# Mutating a minibinder against a staphylococcal helix-turn-helix protein

The target, a helix-turn-helix domain-containing protein from Staphylococcaceae: MKEIDETLIYVGKRLKDNREKLMYSQDEVSRRTNIPRIYISKIENGKLKEVKFKVLFKLCDFYRIKLSKILDEINL

The starting binder, 73 residues long: NKSRKLTKEERERLVKKLKKLARIIEFLISLKNQPIADGGGSPEDEELLRALEDMLDDMERRYDEIKNILKSQ

Backbone model:
Amino acid sequence: MKEIDETLIYVGKRLKDNREKLMYSQDEVSRRTNIPRIYISKIENGKLKEVKFKVLFKLCDFYRIKLSKILDEINL
Amino acid sequence: NKSRKLTKEERERLVKKLKKLARIIEFLISLKNQPIADGGGSPEDEELLRALEDMLDDMERRYDEIKNILKSQ
Repeated sequence: MKEIDETLIYVGKRLKDNREKLMYSQDEVSRRTNIPRIYISKIENGKLKEVKFKVLFKLCDFYRIKLSKILDEINL
Repeated sequence: NKSRKLTKEERERLVKKLKKLARIIEFLISLKNQPIADGGGSPEDEELLRALEDMLDDMERRYDEIKNILKSQ
């Protein structure tokens, strides 16, 4: 039960941290990426099963980070 | 191919890494198995899928390496 959720939560937290580092609201990111704010909220809260992987990668690209790097941090 | 006996702490650290890798692999598989609503096929979609598969392959490789170390004990 907590195996997948812990990973999803960490990925979401890392994306939220990147947004906050830029001092953007979820609405601001939504406007700049054309991602509906609700999907940004779901991703940041670890609800990635409800969001397509294309959206996840688009958000990573916007922050100029790689999902592979986030995953490496988890396995460290 | 083992070189020396692992300490209890080293073994426990490797077991923790295995558990983390298993969770990451499950996550990547869940992303790969998502239905593609528009059928995909664009070069961008193929590039993203390939990146996902590359990450999965890498994590599975790391998992197997650690599992083999632990089995050699």

The binder laid two helices across a largely hydrophobic site. On the target this included Leu8, Leu48, Phe53, Phe57, Leu67, Leu71 and Ile74, bordered by polar residues such as Lys54, Asp61, Asp72 and Asn75. All structures and outcomes here were computed, and none was confirmed by experiment. Every mutation was made in the binder, and each mutant was compared with the parent sequence, the best design up to that point.

## Mutant 1

Lysine went in place of Arg23, which packed on target Glu3, and asparagine in place of Asp38, which grazed target Lys54. Under these mutations, the predicted interface became neither stronger nor weaker, and the parent sequence stayed. Lys23 kept both the positive charge and the Glu3 contact, which may explain the indifference. Asn38 made no steady contact, while binder Ala37 picked up target Phe53.

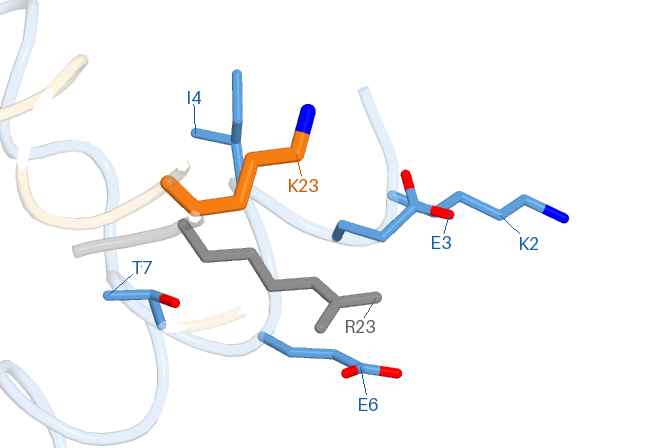
Lysine (orange) in place of Arg23 (gray), with target Glu3, Ile4 and Thr7 among the residues in blue. These views use one predicted model apiece and draw its polar contacts as dashes; the text goes by what most predictions agree on, which may be fewer bonds.

## Mutant 2

This mutant had methionine in place of Lys17 and valine in place of Leu21. Both old residues met target Asn75, the lysine through a backbone hydrogen bond and the leucine by packing. When the pair was introduced, the modelled complex was weaker, so it was dropped. Both new residues only brushed Asn75, and binder Met59 lost target Leu71. Methionine's side chain cannot donate a hydrogen bond and valine has less reach, so either could have loosened this end.

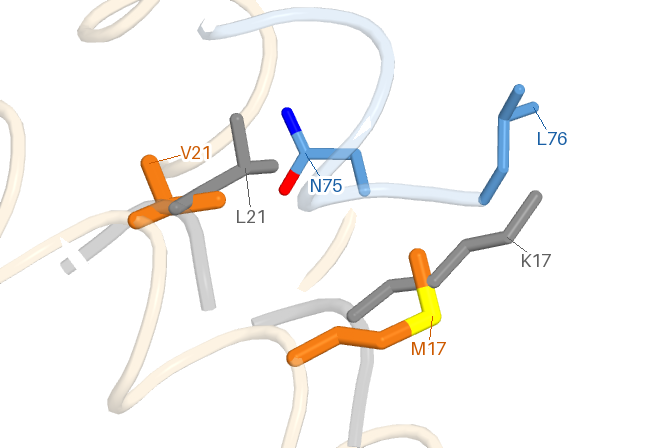
Methionine in place of Lys17 and valine in place of Leu21, near target Asn75 and Leu76.

## Mutant 3

Asparagine went in place of Arg23, the neighbor of target Glu3, and alanine in place of Pro35, which grazed target Lys52. The prediction marked this as probably a better binder, and it became the parent sequence. Asn23 hydrogen-bonded to Glu3, including its backbone, and Ala35 packed on target Phe53. Binder Leu31 lost Phe53, however, and binder Gln34 lost its bond to the target's Val51 backbone. Either the new hydrogen bonds or the removal of a helix-straining proline could account for the gain.

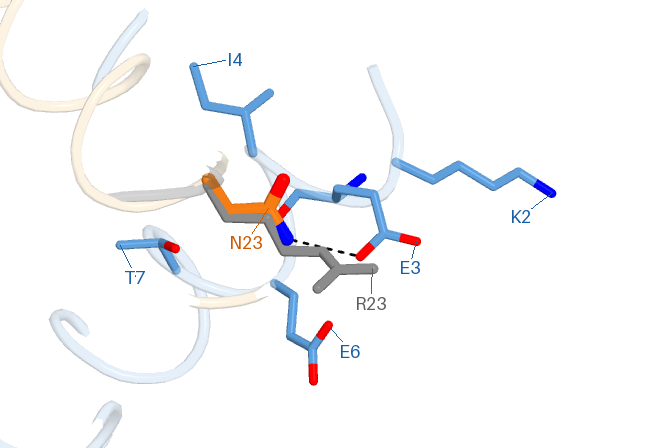
Asparagine in place of Arg23, near target Lys2, Glu3 and Ile4.

## Mutant 4

Here asparagine went in place of Ser30, histidine in place of Asp38 and tyrosine in place of Leu48. Ser30 had no steady contact, Asp38 now lay against target Phe53, and binder Leu48 packed on target Phe53, Lys54 and Phe57. What came out was a predicted improvement in binding, and all three were carried forward. Tyr48 kept the leucine's partners, Asn30 brushed target Ile4, and His38 had no steady partner. An aromatic ring beside two phenylalanines is an appealing explanation, though the tyrosine was not tested alone.

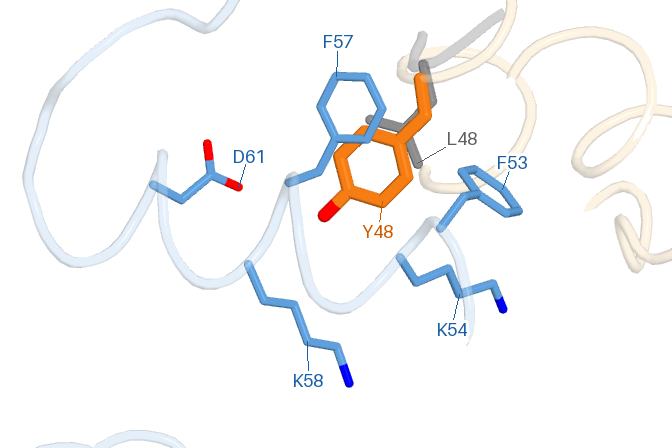
Tyrosine in place of binder Leu48, near target Phe53, Lys54, Phe57 and Asp61.

## Mutant 5

Alanine went in place of Glu9, which had no steady target contact, and phenylalanine in place of Met59, which packed on target Leu71. Under these mutations, the computed interface became stronger, and this mutant took over as the parent sequence. Ala9 stayed clear of the target, and Phe59 still packed on Leu71. A broad, rigid ring may cover that leucine better than flexible methionine does, but an indirect contribution from Ala9 cannot be excluded.

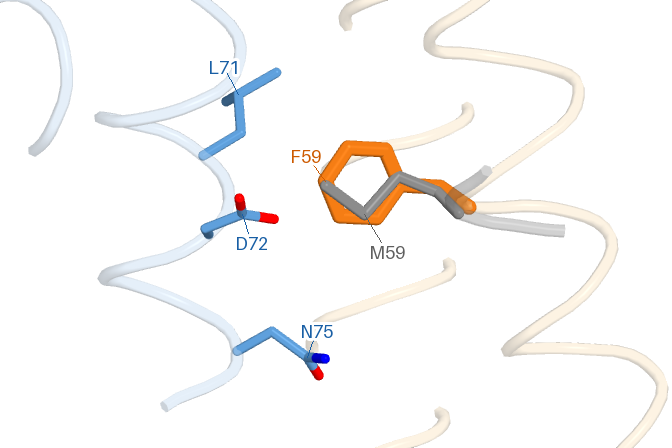
Phenylalanine in place of Met59, near target Leu71, Asp72 and Asn75.

## Mutant 6

This mutant carried arginine in place of Lys17, which by now only skimmed target Asn75 and Leu76, and alanine in place of Ser72, which had no steady contact. With both introduced, the predicted complex was no different, and neither was kept. Arg17 just reached Asn75 and Ala72 stayed off the target, so there was apparently little to gain or lose.

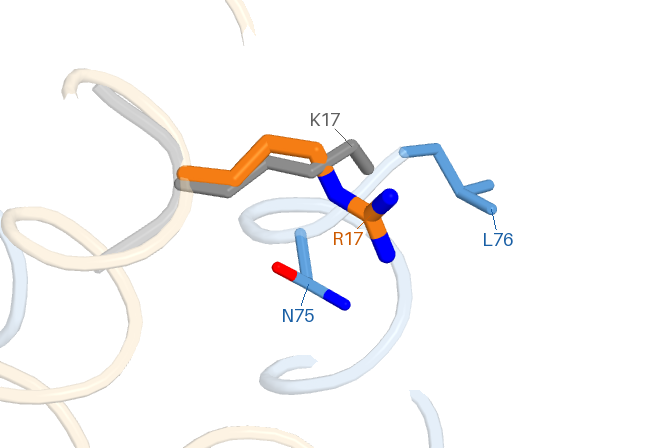
Arginine in place of Lys17, beside target Asn75 and Leu76.

## Mutant 7

Glutamate went in place of Lys16, arginine in place of Lys17 and threonine in place of Asp45. Lys16 had no steady partner, Lys17 skimmed target Asn75 and Leu76, and Asp45 formed a salt bridge with target Lys54. The model indicated a probably neutral change, leaving the parent sequence in place. Glu16 stayed off the target, Arg17 brushed Asn75, and Thr45 only grazed Lys54. Binder His38 gained target Phe53, while binder Met55 lost target Phe57. The salt bridge seemed dispensable, as ion pairs exposed to water often are.

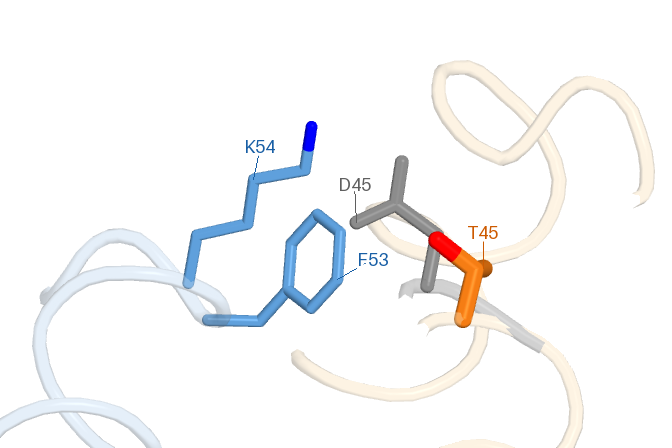
Threonine in place of Asp45, near target Phe53 and Lys54.

## Mutant 8

Phenylalanine went in place of Leu28, which packed on target Leu71, and aspartate in place of Tyr48. In this parent the tyrosine packed on target Phe53 and Phe57 and hydrogen-bonded to target Asp61. The result was a steep decline in predicted binding, and the pair was rejected.

The pose shifted. Phe28 reached target Leu67 as well as Leu71, but Asp48 kept only Phe53, and binder Leu21 and Ile24 lost target Asn75 and Ile74, respectively. A carboxylate probably suits neither the aromatic patch nor the nearby Asp61, and the bulkier Phe28 may also have displaced the helix.

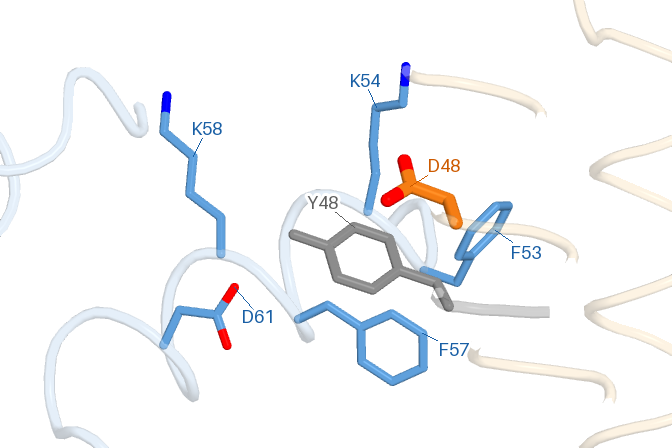
Aspartate in place of Tyr48, near target Phe53, Phe57 and Asp61.

## Mutant 9

This mutant had leucine in place of Ile24, leucine in place of Phe27 and methionine in place of Leu28. All three old residues touched target Leu71. Ile24 also met target Ile74, and Phe27 nestled among target Thr7, Leu8, Val11, Leu48 and Leu67. Under these mutations, the predicted interface became far weaker, and they were discarded. The model could not place the binder reliably, so no new contacts could be read. Since every replacement was hydrophobic, shape and volume probably mattered here too.

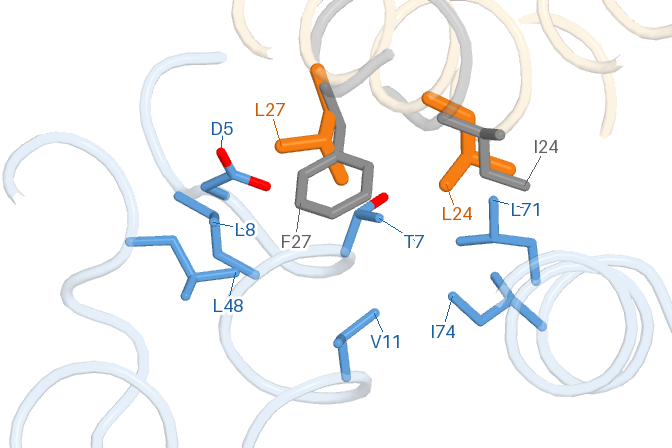
Leucine in place of both Phe27 and Ile24, overlaid on the parent's pose near target Thr7, Leu8, Val11, Leu48, Leu71 and Ile74.

## Mutant 10

Glycine went in place of Ser3, a loop residue without a steady contact, and arginine in place of Lys17, at the fringe of target Asn75 and Leu76. Once they were introduced, the modelled complex was about as tight as before, and the parent sequence stood. Gly3 remained off the target and Arg17 again brushed Asn75, consistent with both positions being peripheral.

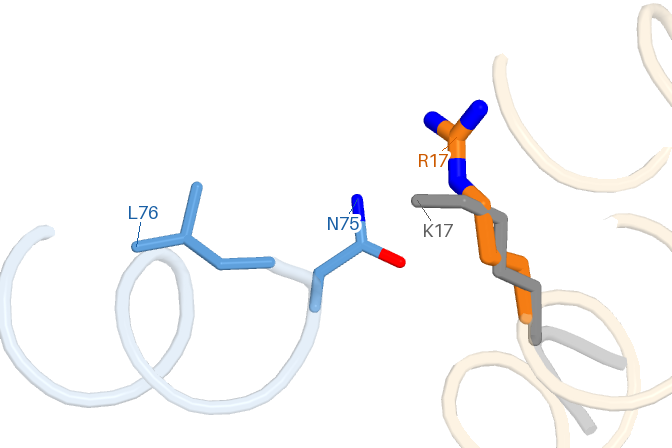
Arginine in place of Lys17, with target Asn75 and Leu76 alongside.

## Mutant 11

Arginine in place of Lys17, the light contact with target Asn75 and Leu76, was paired with leucine in place of Ile29, which had no steady partner. The prediction read as probably neutral, and nothing was carried forward. Arg17 grazed Asn75, and Leu29, although next to the closely engaged binder Leu28, presumably pointed away from the target.

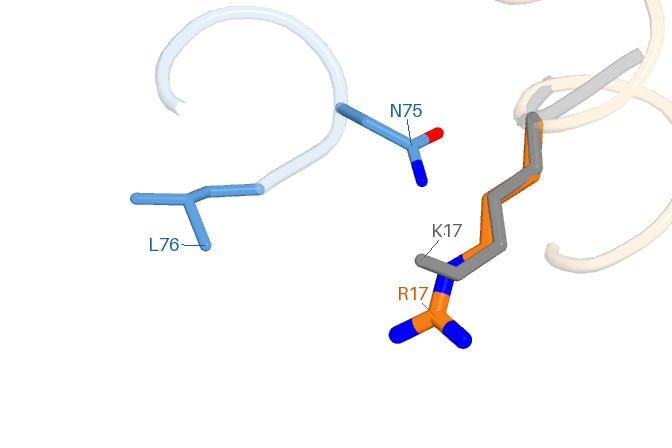
Arginine in place of Lys17, near the target's terminal Asn75 and Leu76.

## Mutant 12

Tryptophan went in place of Lys20, which packed on target Ile74, and tyrosine in place of Gln34, which hydrogen-bonded to the backbone of target Phe53. This gave a large drop in predicted binding, and the mutant was set aside. Trp20 still met Ile74, while Tyr34 packed on Phe53 without the hydrogen bond. Binder Asn23 regained target Glu3, but binder Leu21, Ile24 and Phe27 lost target Asn75, Ile74 and Leu67, respectively. The lost bond, or large rings propping the helix away from the surface, could be responsible.

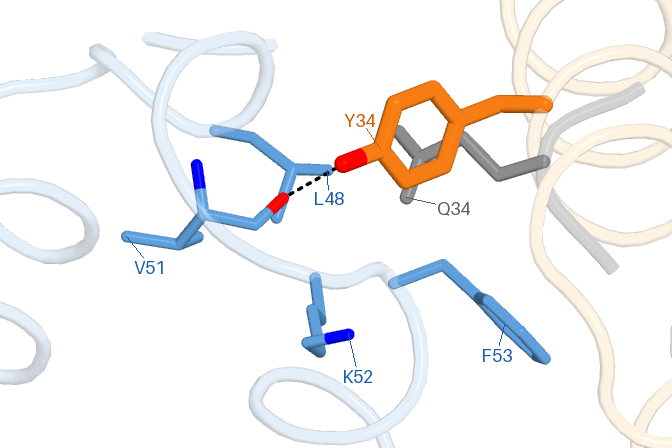
Tyrosine in place of Gln34, near target Val51, Lys52 and Phe53.

## Mutant 13

This mutant carried isoleucine in place of Leu31, which in this parent packed on target Phe53 and Leu56, and histidine in place of Arg62, the salt-bridge partner of target Asp72. Under these mutations, the computed interface became much weaker, so the parent sequence was retained. Ile31 no longer reached Leu56, His62 merely grazed target Asn75, and binder Lys20 lost target Ile74. Isoleucine's branching may fit poorly, and a shorter, mostly uncharged histidine is an unlikely substitute for arginine. The two effects could not be separated.

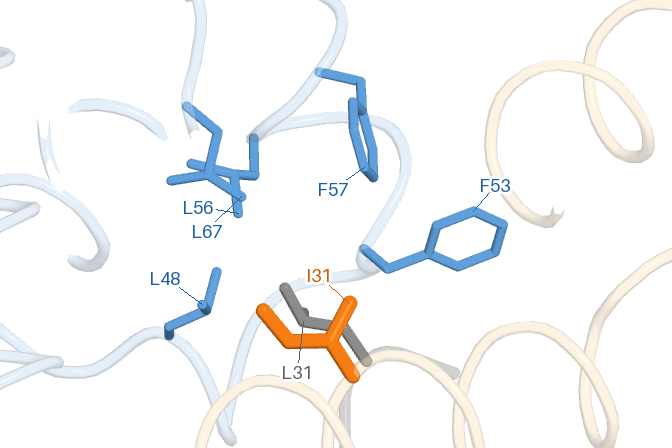
Isoleucine in place of Leu31, near target Phe53, Leu56 and Phe57.

## Mutant 14

Aspartate went in place of Met55, valine in place of Phe59 and threonine in place of Arg62. Met55 had packed on target Phe57, Leu67 and Ser68, Phe59 on target Leu71, and Arg62 had paired with target Asp72. With these introduced, the predicted complex was far weaker, and they were not kept.

In a shifted pose, Asp55 touched target Lys66 and hydrogen-bonded to Ser68, Val59 only brushed Ser68, and Thr62 had no steady partner. Binder Lys17 took over the salt bridge to Asp72. The new polar contacts apparently could not repay the lost hydrophobic packing.

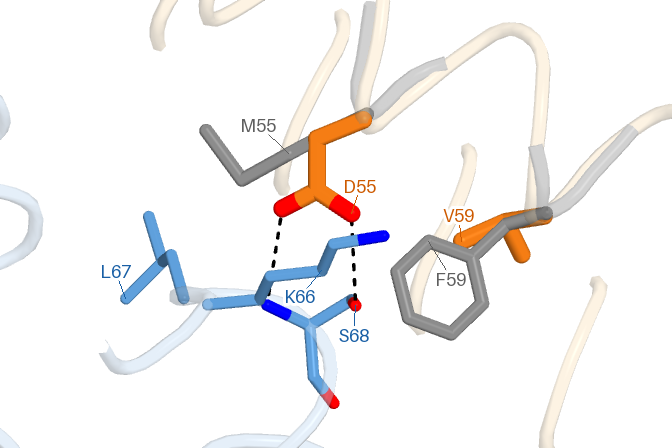
Aspartate in place of Met55 and valine in place of Phe59, with the old binder overlaid on the new pose near target Lys66, Leu67 and Ser68.

## Mutant 15

Leucine went in place of Ile24, arginine in place of Phe27 and isoleucine in place of Leu28. The old trio surrounded target Leu71, with Phe27 extending toward target Leu8, Val11 and Leu48. The model marked this as probably a much worse binder, and it was dropped. No trustworthy arrangement of the complex emerged. Burying a charge in that pocket should be costly, although mutant 9 suggested that this cluster could be upset without one.

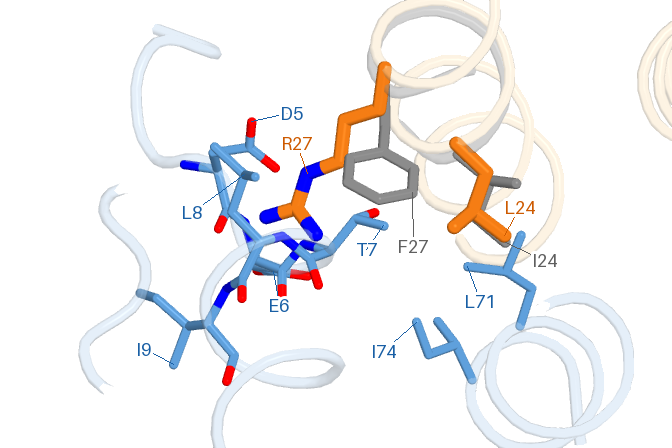
Arginine in place of Phe27 and leucine in place of Ile24, overlaid on the parent's pose near target Thr7, Leu8, Leu71 and Ile74.

## Mutant 16

Lysine went in place of Arg11, which had no steady contact, and threonine in place of Asp45, the partner of target Lys54. There was no real shift in predicted binding, and the parent sequence remained. Lys11 stayed off the target, while Thr45 and binder His38 both packed on target Phe53. As in mutant 7, the salt bridge appeared expendable, perhaps offset by the added packing.

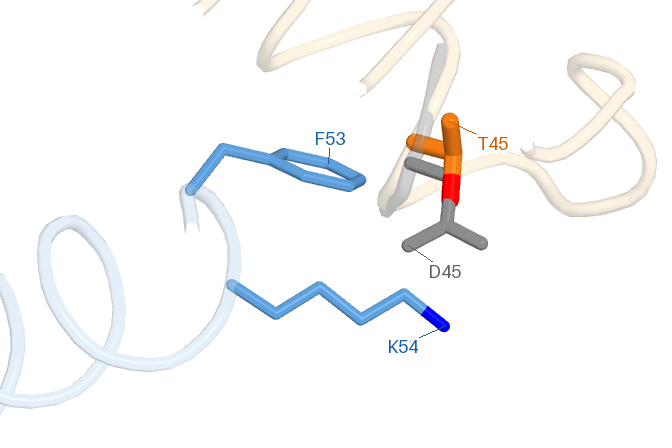
Threonine in place of Asp45, beside target Phe53 and Lys54.

## Mutant 17

This mutant had alanine in place of Phe27, isoleucine in place of Ala35 and glutamate in place of Arg62. Phe27 had filled the hydrophobic pocket, Ala35 had packed on target Phe53, and Arg62 had paired with target Asp72. Under these mutations, the predicted interface became far weaker, and they were rejected. The binder's position was too uncertain to assign contacts. An emptied pocket, crowding at Phe53 and repulsion from Asp72 were all plausible causes.

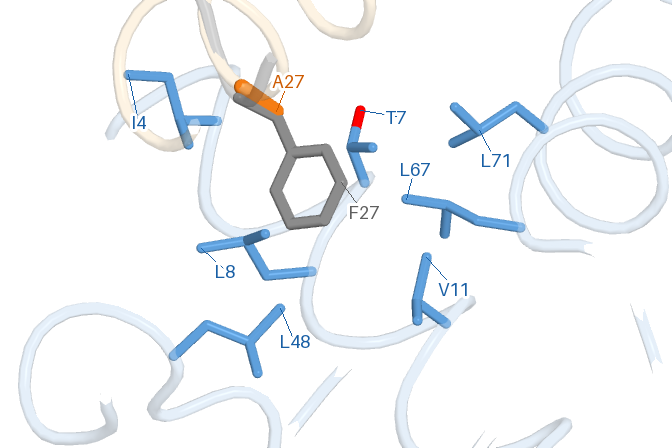
Alanine in place of Phe27, near target Thr7, Leu8, Val11, Leu48, Leu67 and Leu71.

## What this target wants from a binder

The best design overall was mutant 5, which was predicted to bind far better than the start, with a confidently modelled interface. It carried Ala9, Asn23, Asn30, Ala35, His38, Tyr48 and Phe59.

Its sequence: NKSRKLTKAERERLVKKLKKLANIIEFLINLKNQAIAHGGGSPEDEEYLRALEDMLDDFERRYDEIKNILKSQ

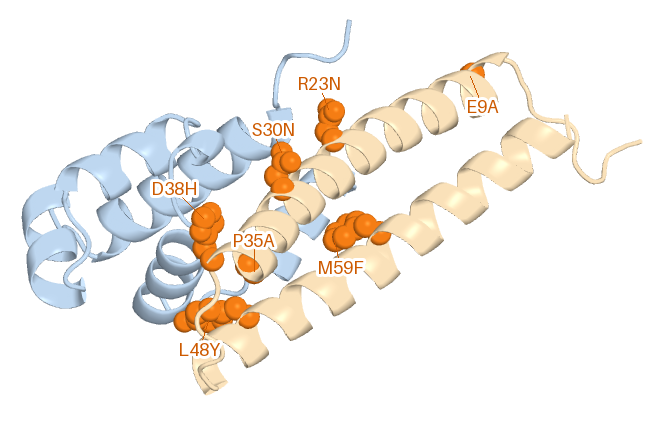
The final complex, with the target in pale blue, the binder in pale orange and side chains that differ from the start as orange spheres.

The predictions favored a closely fitted hydrophobic core. On the binder's first helix, that meant Phe27 in the pocket around target Leu8, Val11 and Leu48, with Ile24 and Leu28 against target Leu71. Leu31 and a small Ala35 sat against target Phe53. On the second helix, they favored aromatic Tyr48 beside target Phe53 and Phe57, nonpolar Met55 over target Phe57 and Leu67, and Phe59 on target Leu71.

At the rim, they favored keeping binder Leu21 against target Asn75, Gln34 bonded to the target's Phe53 backbone, and Arg62 opposite target Asp72. Binder Asp45 tolerated threonine and Lys17 tolerated arginine. Asn23 had no steady contact in the final model, so its role remained uncertain.

The changes to avoid, by these predictions, were replacing binder Phe27, putting acidic residues at binder positions 48, 55 or 62, and adding large rings at 20 and 34. Because mutations always came in groups, each of these preferences is an inference from its company and its contacts.